How does a small helical binder grip a surface where aromatic and aliphatic side chains lie among charged ones? It has to cover the greasy parts without stranding a charge. Our target is an unannotated protein from Aurantimicrobium sp., possibly just one domain of it.

The target sequence: MAKDYKDLPPAEIQKLLNSKIHEERFVGLAILVNQFKKAQQPKTLDEAEQKRLFDFYLKNLYAQRVNNWDLIDATAPYLGYFLLGRRGTTKLLDDLAKSKSLWERRAAVIFTFAFIREYELEATLRLCKKLLNDPHDLMHKACGWMLRELGKKEISLLRGFLEENVNQMPRTMLRYSIEKMSERERQMWLKR

The starting binder, 88 residues long: GDDDDDDDDFDGDDGDFYEQLDQLFELIEALLDLAAESNGKINHEELLQAIAELLKEFFDHGNYEDALERLREIIEELREAGERRRRR

Every structure here is computed, and each effect on binding is a call based on a model's assessment of the interface, not a measurement. Each candidate is compared with the reference, the best design so far. Substitutions are in the binder, and three-letter names are target residues unless marked as the binder's.

We begin with phenylalanine 10 to tryptophan, phenylalanine 17 to glutamate and leucine 48 to alanine. Position 10 has no stable partner, 17 lies against Phe113 and Trp145, and 48 against Glu23 and Glu24. The candidate ranks far lower. The binder shifts, the tryptophan meets Asp73, and the glutamate pairs with Arg148 and Lys152 but sits near Glu149. Salt bridges seem a poor exchange for the lost packing.

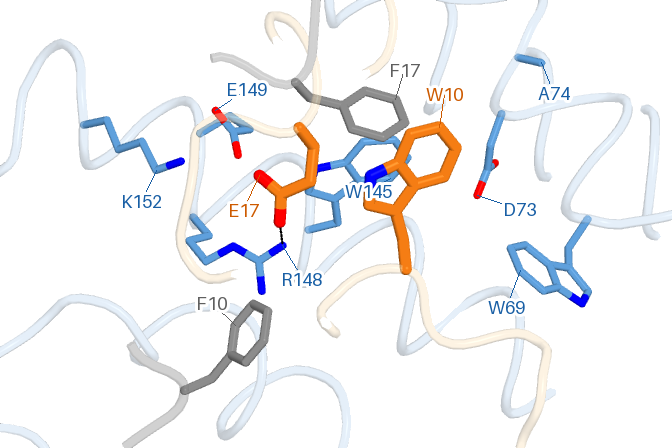
Phenylalanine 17 to glutamate and phenylalanine 10 to tryptophan near Asp73, Trp145, Arg148 and Lys152, with old side chains gray, new ones orange and target residues blue. In every panel, a dashed line is a polar contact in that particular model; only those that persist from model to model count as bonds in the text.

Next come leucine 21 to lysine, leucine 32 to phenylalanine and phenylalanine 59 to methionine. Position 21 touches Ala74, Pro77 and Tyr78; 32 touches Tyr5, Val27 and Ile31; and 59 touches Trp69, Asp70 and Ala74. The modelled interface deteriorates sharply, leaving no reliable placement. A charge in the nonpolar niche at 21 is one suspect.

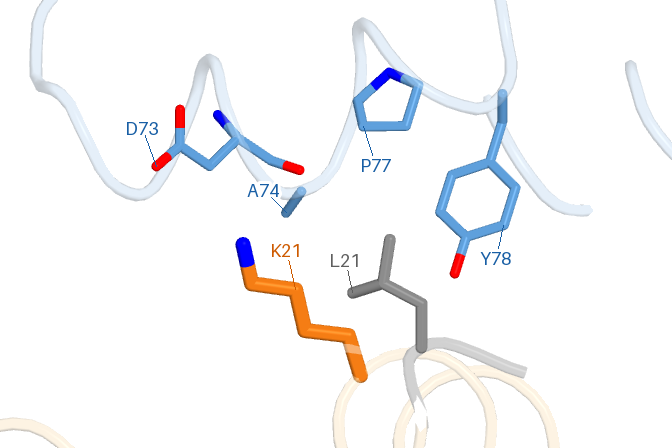
Leucine 21 to lysine, with Ala74, Pro77 and Tyr78.

Now take aspartate 7 to leucine, leucine 48 to histidine and phenylalanine 59 to tyrosine. The aspartate only grazes Tyr176, while the others cover Glu23 and Glu24, and the Trp69 patch. This is predicted to impair binding greatly. The histidine hydrogen-bonds to Glu24, but the binder's His44 stops doing so, and the tyrosine misses Ala74. One polar bond may simply replace another while packing suffers.

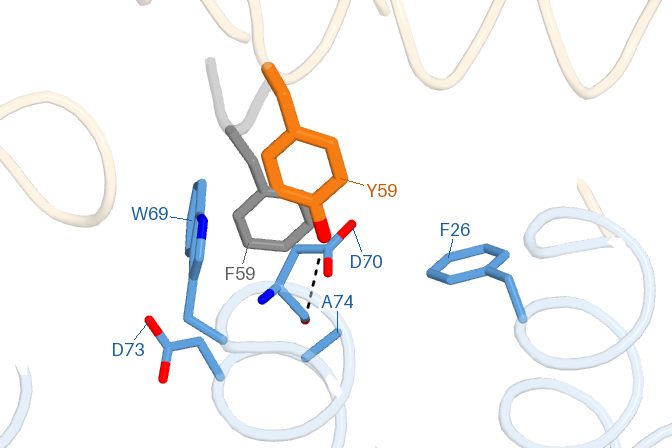
Phenylalanine 59 to tyrosine, with Trp69, Asp70 and Ala74.

Another candidate combines aspartate 8 to asparagine, alanine 36 to leucine and phenylalanine 59 to methionine. Position 8 is unengaged, 36 touches Lys3 and Tyr5, and 59 sits on the Trp69 patch. It ranks much lower. The leucine trades Tyr5 for Asp4, and the methionine loses Ala74, which phenylalanine may be better shaped to reach.

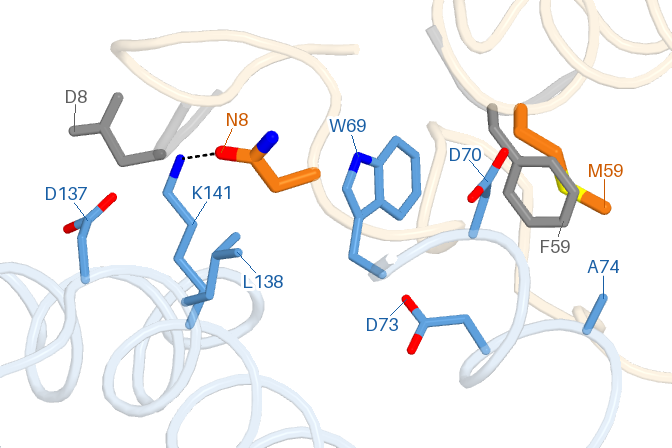
Phenylalanine 59 to methionine and aspartate 8 to asparagine, with Trp69, Asp70, Ala74 and Lys141.

Consider aspartate 5 to glutamate, isoleucine 51 to tyrosine and leucine 55 to aspartate. Position 5 is free, 51 rests on Glu23, Phe26 and Val27, and 55 on Phe26. The modelled interface deteriorates markedly. The tyrosine loses Glu23, and the new aspartate bonds to His22 but lies near Asp70, where repulsion is likely.

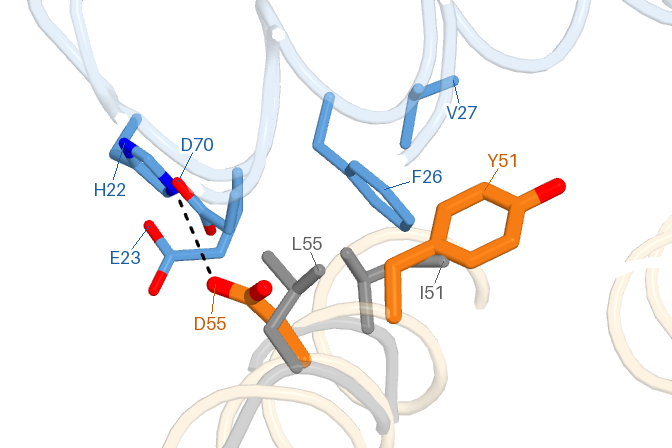
Isoleucine 51 to tyrosine and leucine 55 to aspartate, with His22, Phe26, Val27 and Asp70.

We turn to aspartate 3 to tyrosine, leucine 47 to glutamate and alanine 52 to methionine. The first two brush Arg175 and Tyr5 respectively, and the alanine touches Glu23. The candidate ranks far lower. The tyrosine finds Trp69 and the methionine keeps Glu23, while the binder's Ile51 loses Glu23 and its Asp14 loses Lys180. These changes hardly explain so large a drop.

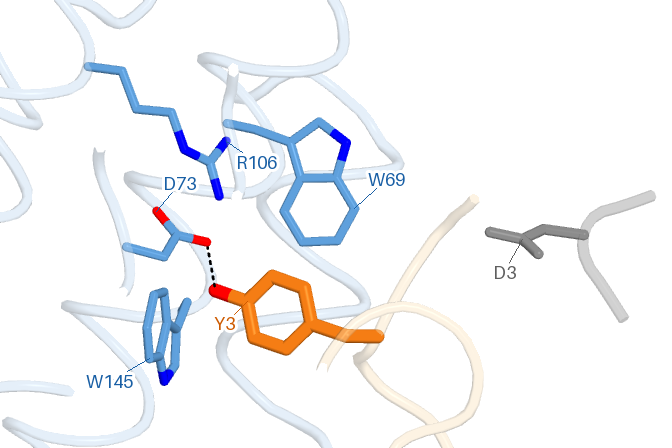
Aspartate 3 to tyrosine near Trp69 and Asp73, with the old binder laid onto the new pose.

What about aspartate 8 to tryptophan, phenylalanine 10 to lysine and leucine 32 to phenylalanine? Only the leucine has steady partners: Tyr5, Val27 and Ile31. The ranking is essentially unchanged, so the reference stays. The binder shifts, the new ring keeps those partners and adds Lys6, and both loop positions remain free. Position 32 apparently has room for a larger hydrophobe.

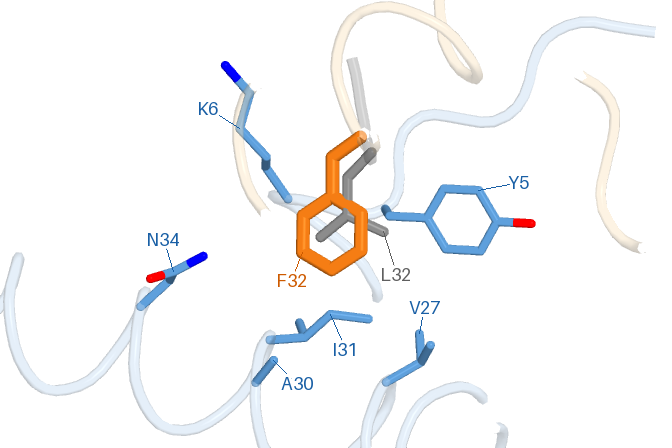
Leucine 32 to phenylalanine, with Tyr5, Lys6, Val27 and Ile31.

Then we have aspartate 16 to glutamate, tyrosine 18 to methionine and glutamate 29 to aspartate. Position 16 pairs with Arg117, and 29 touches Lys6. The tyrosine nestles among Pro77, Tyr81, Phe113 and Arg117, hydrogen-bonding to the backbone of Pro77 and Ala114. The candidate ranks lower. The methionine keeps much of the packing and position 29 bonds to Asn34, but salt bridges to Arg117 and Lys180 vanish, which may be the cost.

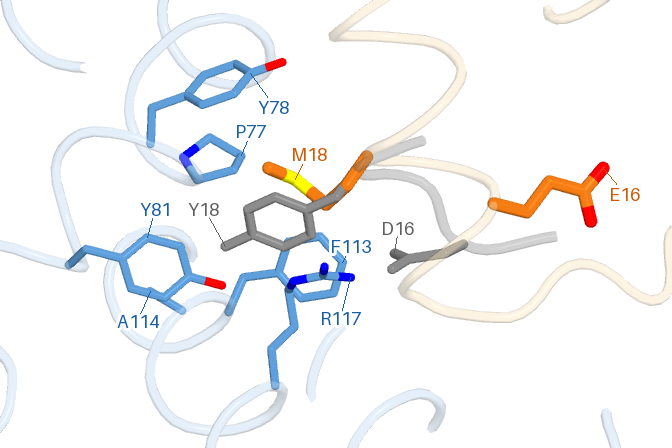
Tyrosine 18 to methionine and aspartate 16 to glutamate, with Pro77, Tyr81, Phe113 and Arg117.

Here are tyrosine 18 to arginine, alanine 52 to glutamate and leucine 55 to glutamine, at the Pro77 pocket, Glu23 and Phe26 respectively. They are predicted to impair binding. The glutamine keeps Phe26, but the arginine sits beside Arg117 and the glutamate beside Glu23, so like charges probably contribute.

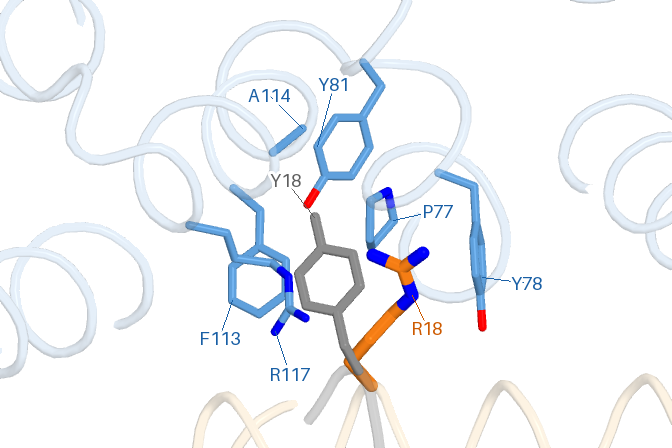
Tyrosine 18 to arginine, with Pro77, Tyr78, Phe113 and Arg117.

Now try leucine 48 to histidine, leucine 55 to tryptophan and aspartate 60 to tyrosine. The leucines cover Glu23, Glu24 and Phe26, and the aspartate skims Trp69. The modelled interface deteriorates. The tryptophan spreads onto Asp70, Leu71 and Ala74, and the tyrosine bonds to Asn68. Yet bonds to Glu24, Ala114 and Lys180 are lost elsewhere, perhaps outweighing those gains.

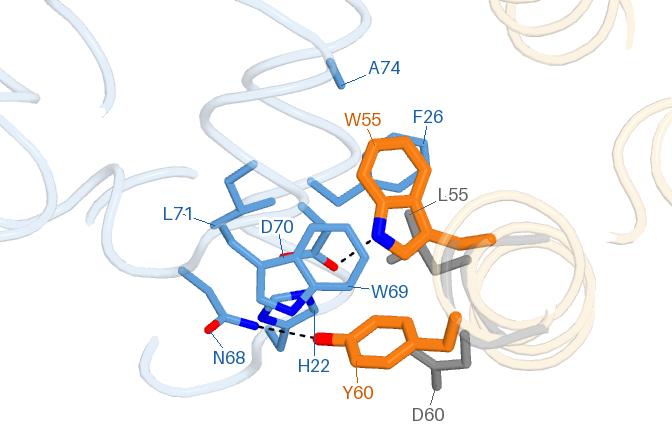
Leucine 55 to tryptophan and aspartate 60 to tyrosine, with Phe26, Asn68, Trp69 and Asp70.

The next set is glutamate 29 to aspartate, leucine 47 to valine and leucine 48 to glutamate. Position 29 touches Lys6, 47 grazes Tyr5, and 48 lies on Glu23 and Glu24. It ranks about level, and we keep the reference. In a shifted pose, the aspartate pairs with Lys6 and both other substitutions engage Tyr5, possibly offsetting contacts lost at Pro77, Phe113 and Ala114.

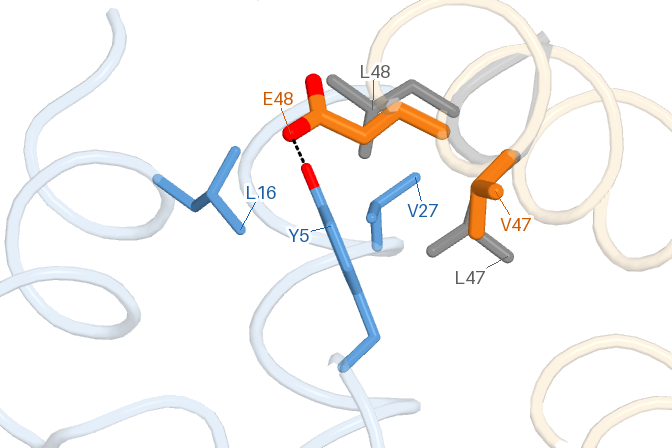
Leucine 48 to glutamate and leucine 47 to valine near Tyr5 and Val27, with the old binder laid onto the new pose.

Take leucine 21 to alanine, glutamate 29 to leucine and isoleucine 51 to arginine. The original residues contact the Ala74 niche, Lys6 and the Phe26 patch, in that order. The candidate ranks far lower, and the model cannot place it confidently. Shrinking one hydrophobic anchor while charging another is a plausible cause.

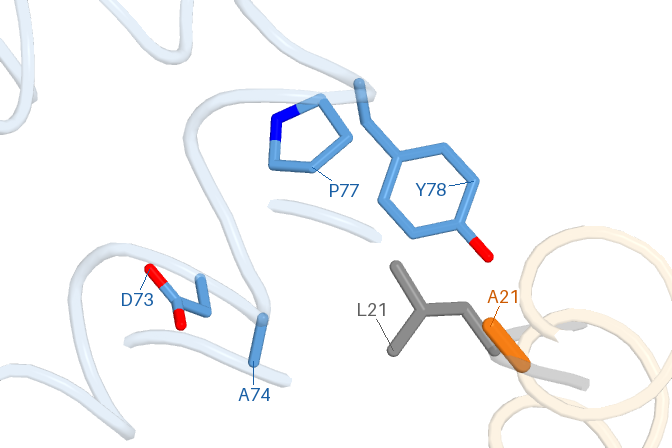
Leucine 21 to alanine near Ala74, Pro77 and Tyr78, with the variant laid onto the earlier design's pose.

We move to phenylalanine 17 to asparagine, tyrosine 18 to phenylalanine and isoleucine 51 to tyrosine. These sites face Phe113 and Trp145, the Pro77 pocket, and the Phe26 patch. The set is predicted to impair binding. The binder shifts, the asparagine finds no partner, the ring at 18 moves onto Trp145, and the tyrosine misses Phe26. Lost packing at 17 and 51 could account for the decline.

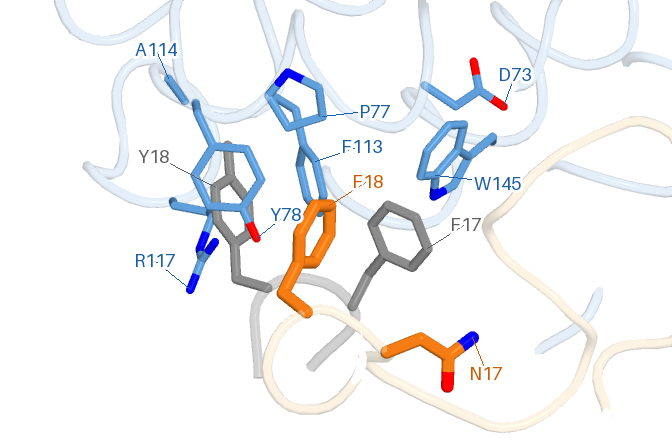
Tyrosine 18 to phenylalanine and phenylalanine 17 to asparagine, with Pro77, Tyr78, Phe113 and Trp145.

Now come phenylalanine 10 to lysine, phenylalanine 25 to methionine and phenylalanine 59 to leucine. Position 10 is unattached, 25 lies among Ala30, Val33, Ala74 and Tyr78, and 59 covers the Trp69 patch. The modelled interface deteriorates severely, with no dependable pose. Lysine 10 appeared earlier in a neutral candidate, so suspicion falls on the rings removed at 25 and 59.

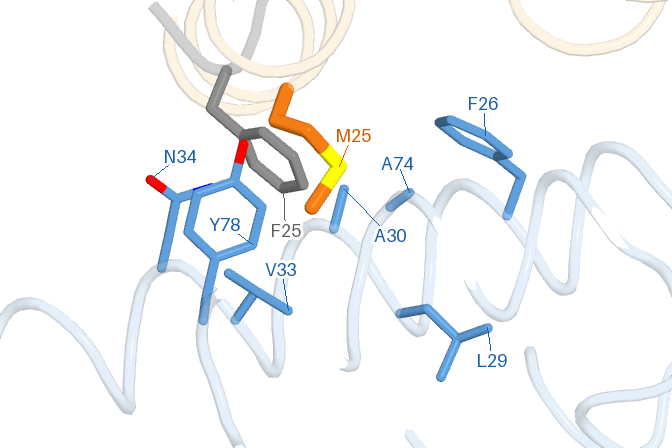
Phenylalanine 25 to methionine, with Ala30, Val33, Ala74 and Tyr78.

Consider tyrosine 18 to phenylalanine, alanine 35 to valine and alanine 36 to glycine. The tyrosine occupies the Pro77 pocket, 35 brushes Tyr5, and 36 touches Lys3 and Tyr5. This candidate ranks higher and becomes the reference, with all three substitutions carried forward. The phenylalanine gives up the hydroxyl's bonds but keeps the packing and adds Tyr78. The valine settles on Tyr5, and the glycine forms a backbone-to-backbone hydrogen bond with Lys3. A closer fit at either site may be responsible.

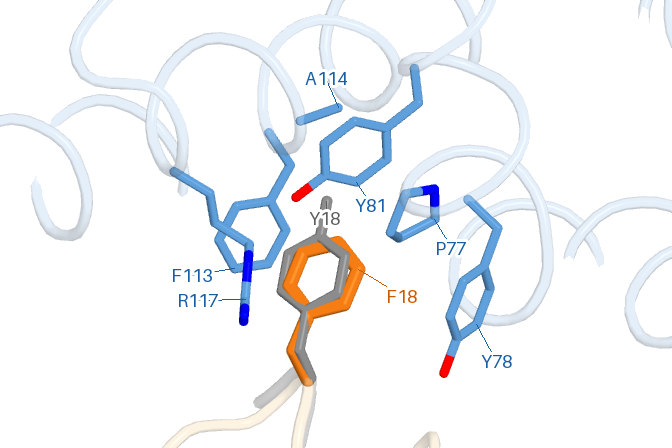
Tyrosine 18 to phenylalanine, with Pro77, Tyr78, Tyr81, Phe113 and Arg117.

On that background we make phenylalanine 25 to tyrosine, leucine 55 to arginine and lysine 56 to arginine. Position 25 sits among Ala30, Val33, Ala74 and Tyr78, with a backbone bond to Asn34; 55 touches Phe26; and 56 is free. The modelled interface improves, and this becomes the reference. The tyrosine bonds to the backbone of Ala74, while the binder's Arg55 bonds to His22 and forms a salt bridge with Asp70. Position 56 stays free. The charge at 55 plausibly complements the target where aspartate did not.

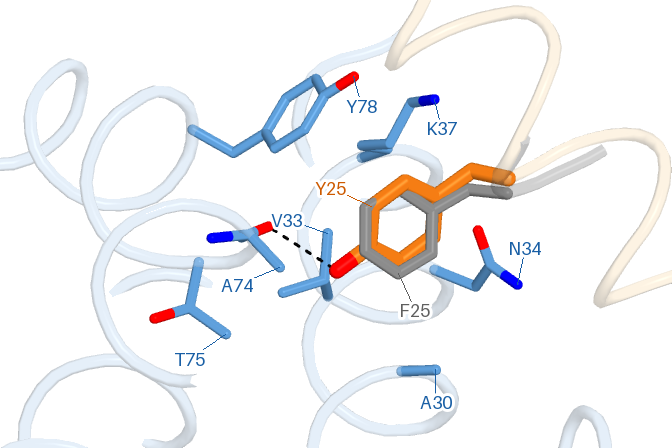
Phenylalanine 25 to tyrosine, with Ala30, Val33, Ala74 and Tyr78.

From there we try phenylalanine 18 to methionine, tyrosine 25 to phenylalanine and arginine 55 to leucine. The outgoing residues fill the Pro77 pocket, bond to Ala74, and engage His22 and Asp70, respectively. Predicted binding is about the same, so the reference stands. The methionine keeps every partner but Tyr81, the phenylalanine packs against Asn34 and Ala74, and the leucine returns to Phe26. Packing can apparently stand in for those polar bonds.

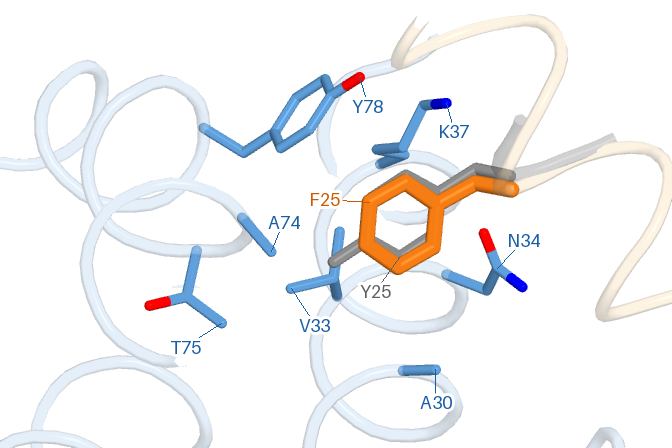
Tyrosine 25 to phenylalanine, with Ala30, Val33, Asn34, Ala74 and Tyr78.

The best design overall therefore carries the binder residues Phe18, Tyr25, Val35, Gly36, Arg55 and Arg56. It ranks above the start, and its interface is predicted with confidence.

Its sequence: GDDDDDDDDFDGDDGDFFEQLDQLYELIEALLDLVGESNGKINHEELLQAIAELRREFFDHGNYEDALERLREIIEELREAGERRRRR

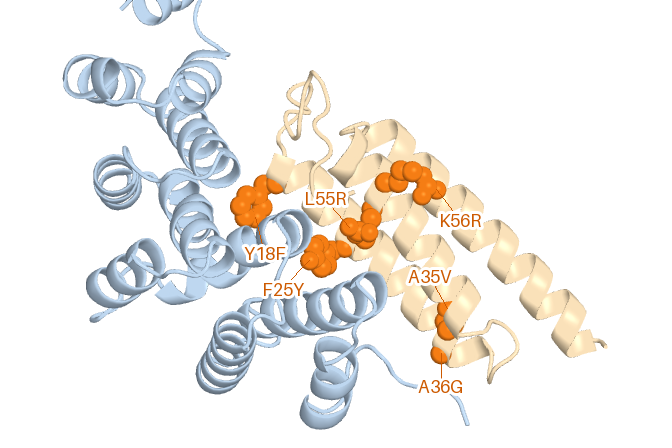
The whole final complex, with the target pale blue, the binder pale orange and side chains that differ from the start as orange spheres.

So what does this target want? No substitution was tested alone, but the predictions favor a hydrophobic core. On the binder's first helix, that means phenylalanine at 17 against Phe113 and Trp145, phenylalanine or perhaps methionine at 18, leucine at 21, an aromatic ring at 25, and leucine or phenylalanine at 32. On the second helix, it means isoleucine at 51 and phenylalanine at 59, since every candidate that replaces either ranks lower.

Around that core, the predictions favor valine 35 and glycine 36 by the target's N-terminus, and arginine or leucine at 55. The best design also keeps binder acids facing Lys37, Arg117 and Lys180. The modelled results argue against charging or shrinking the anchors at 17, 21 and 51, and against placing like charges beside Arg117, Glu23 or Asp70.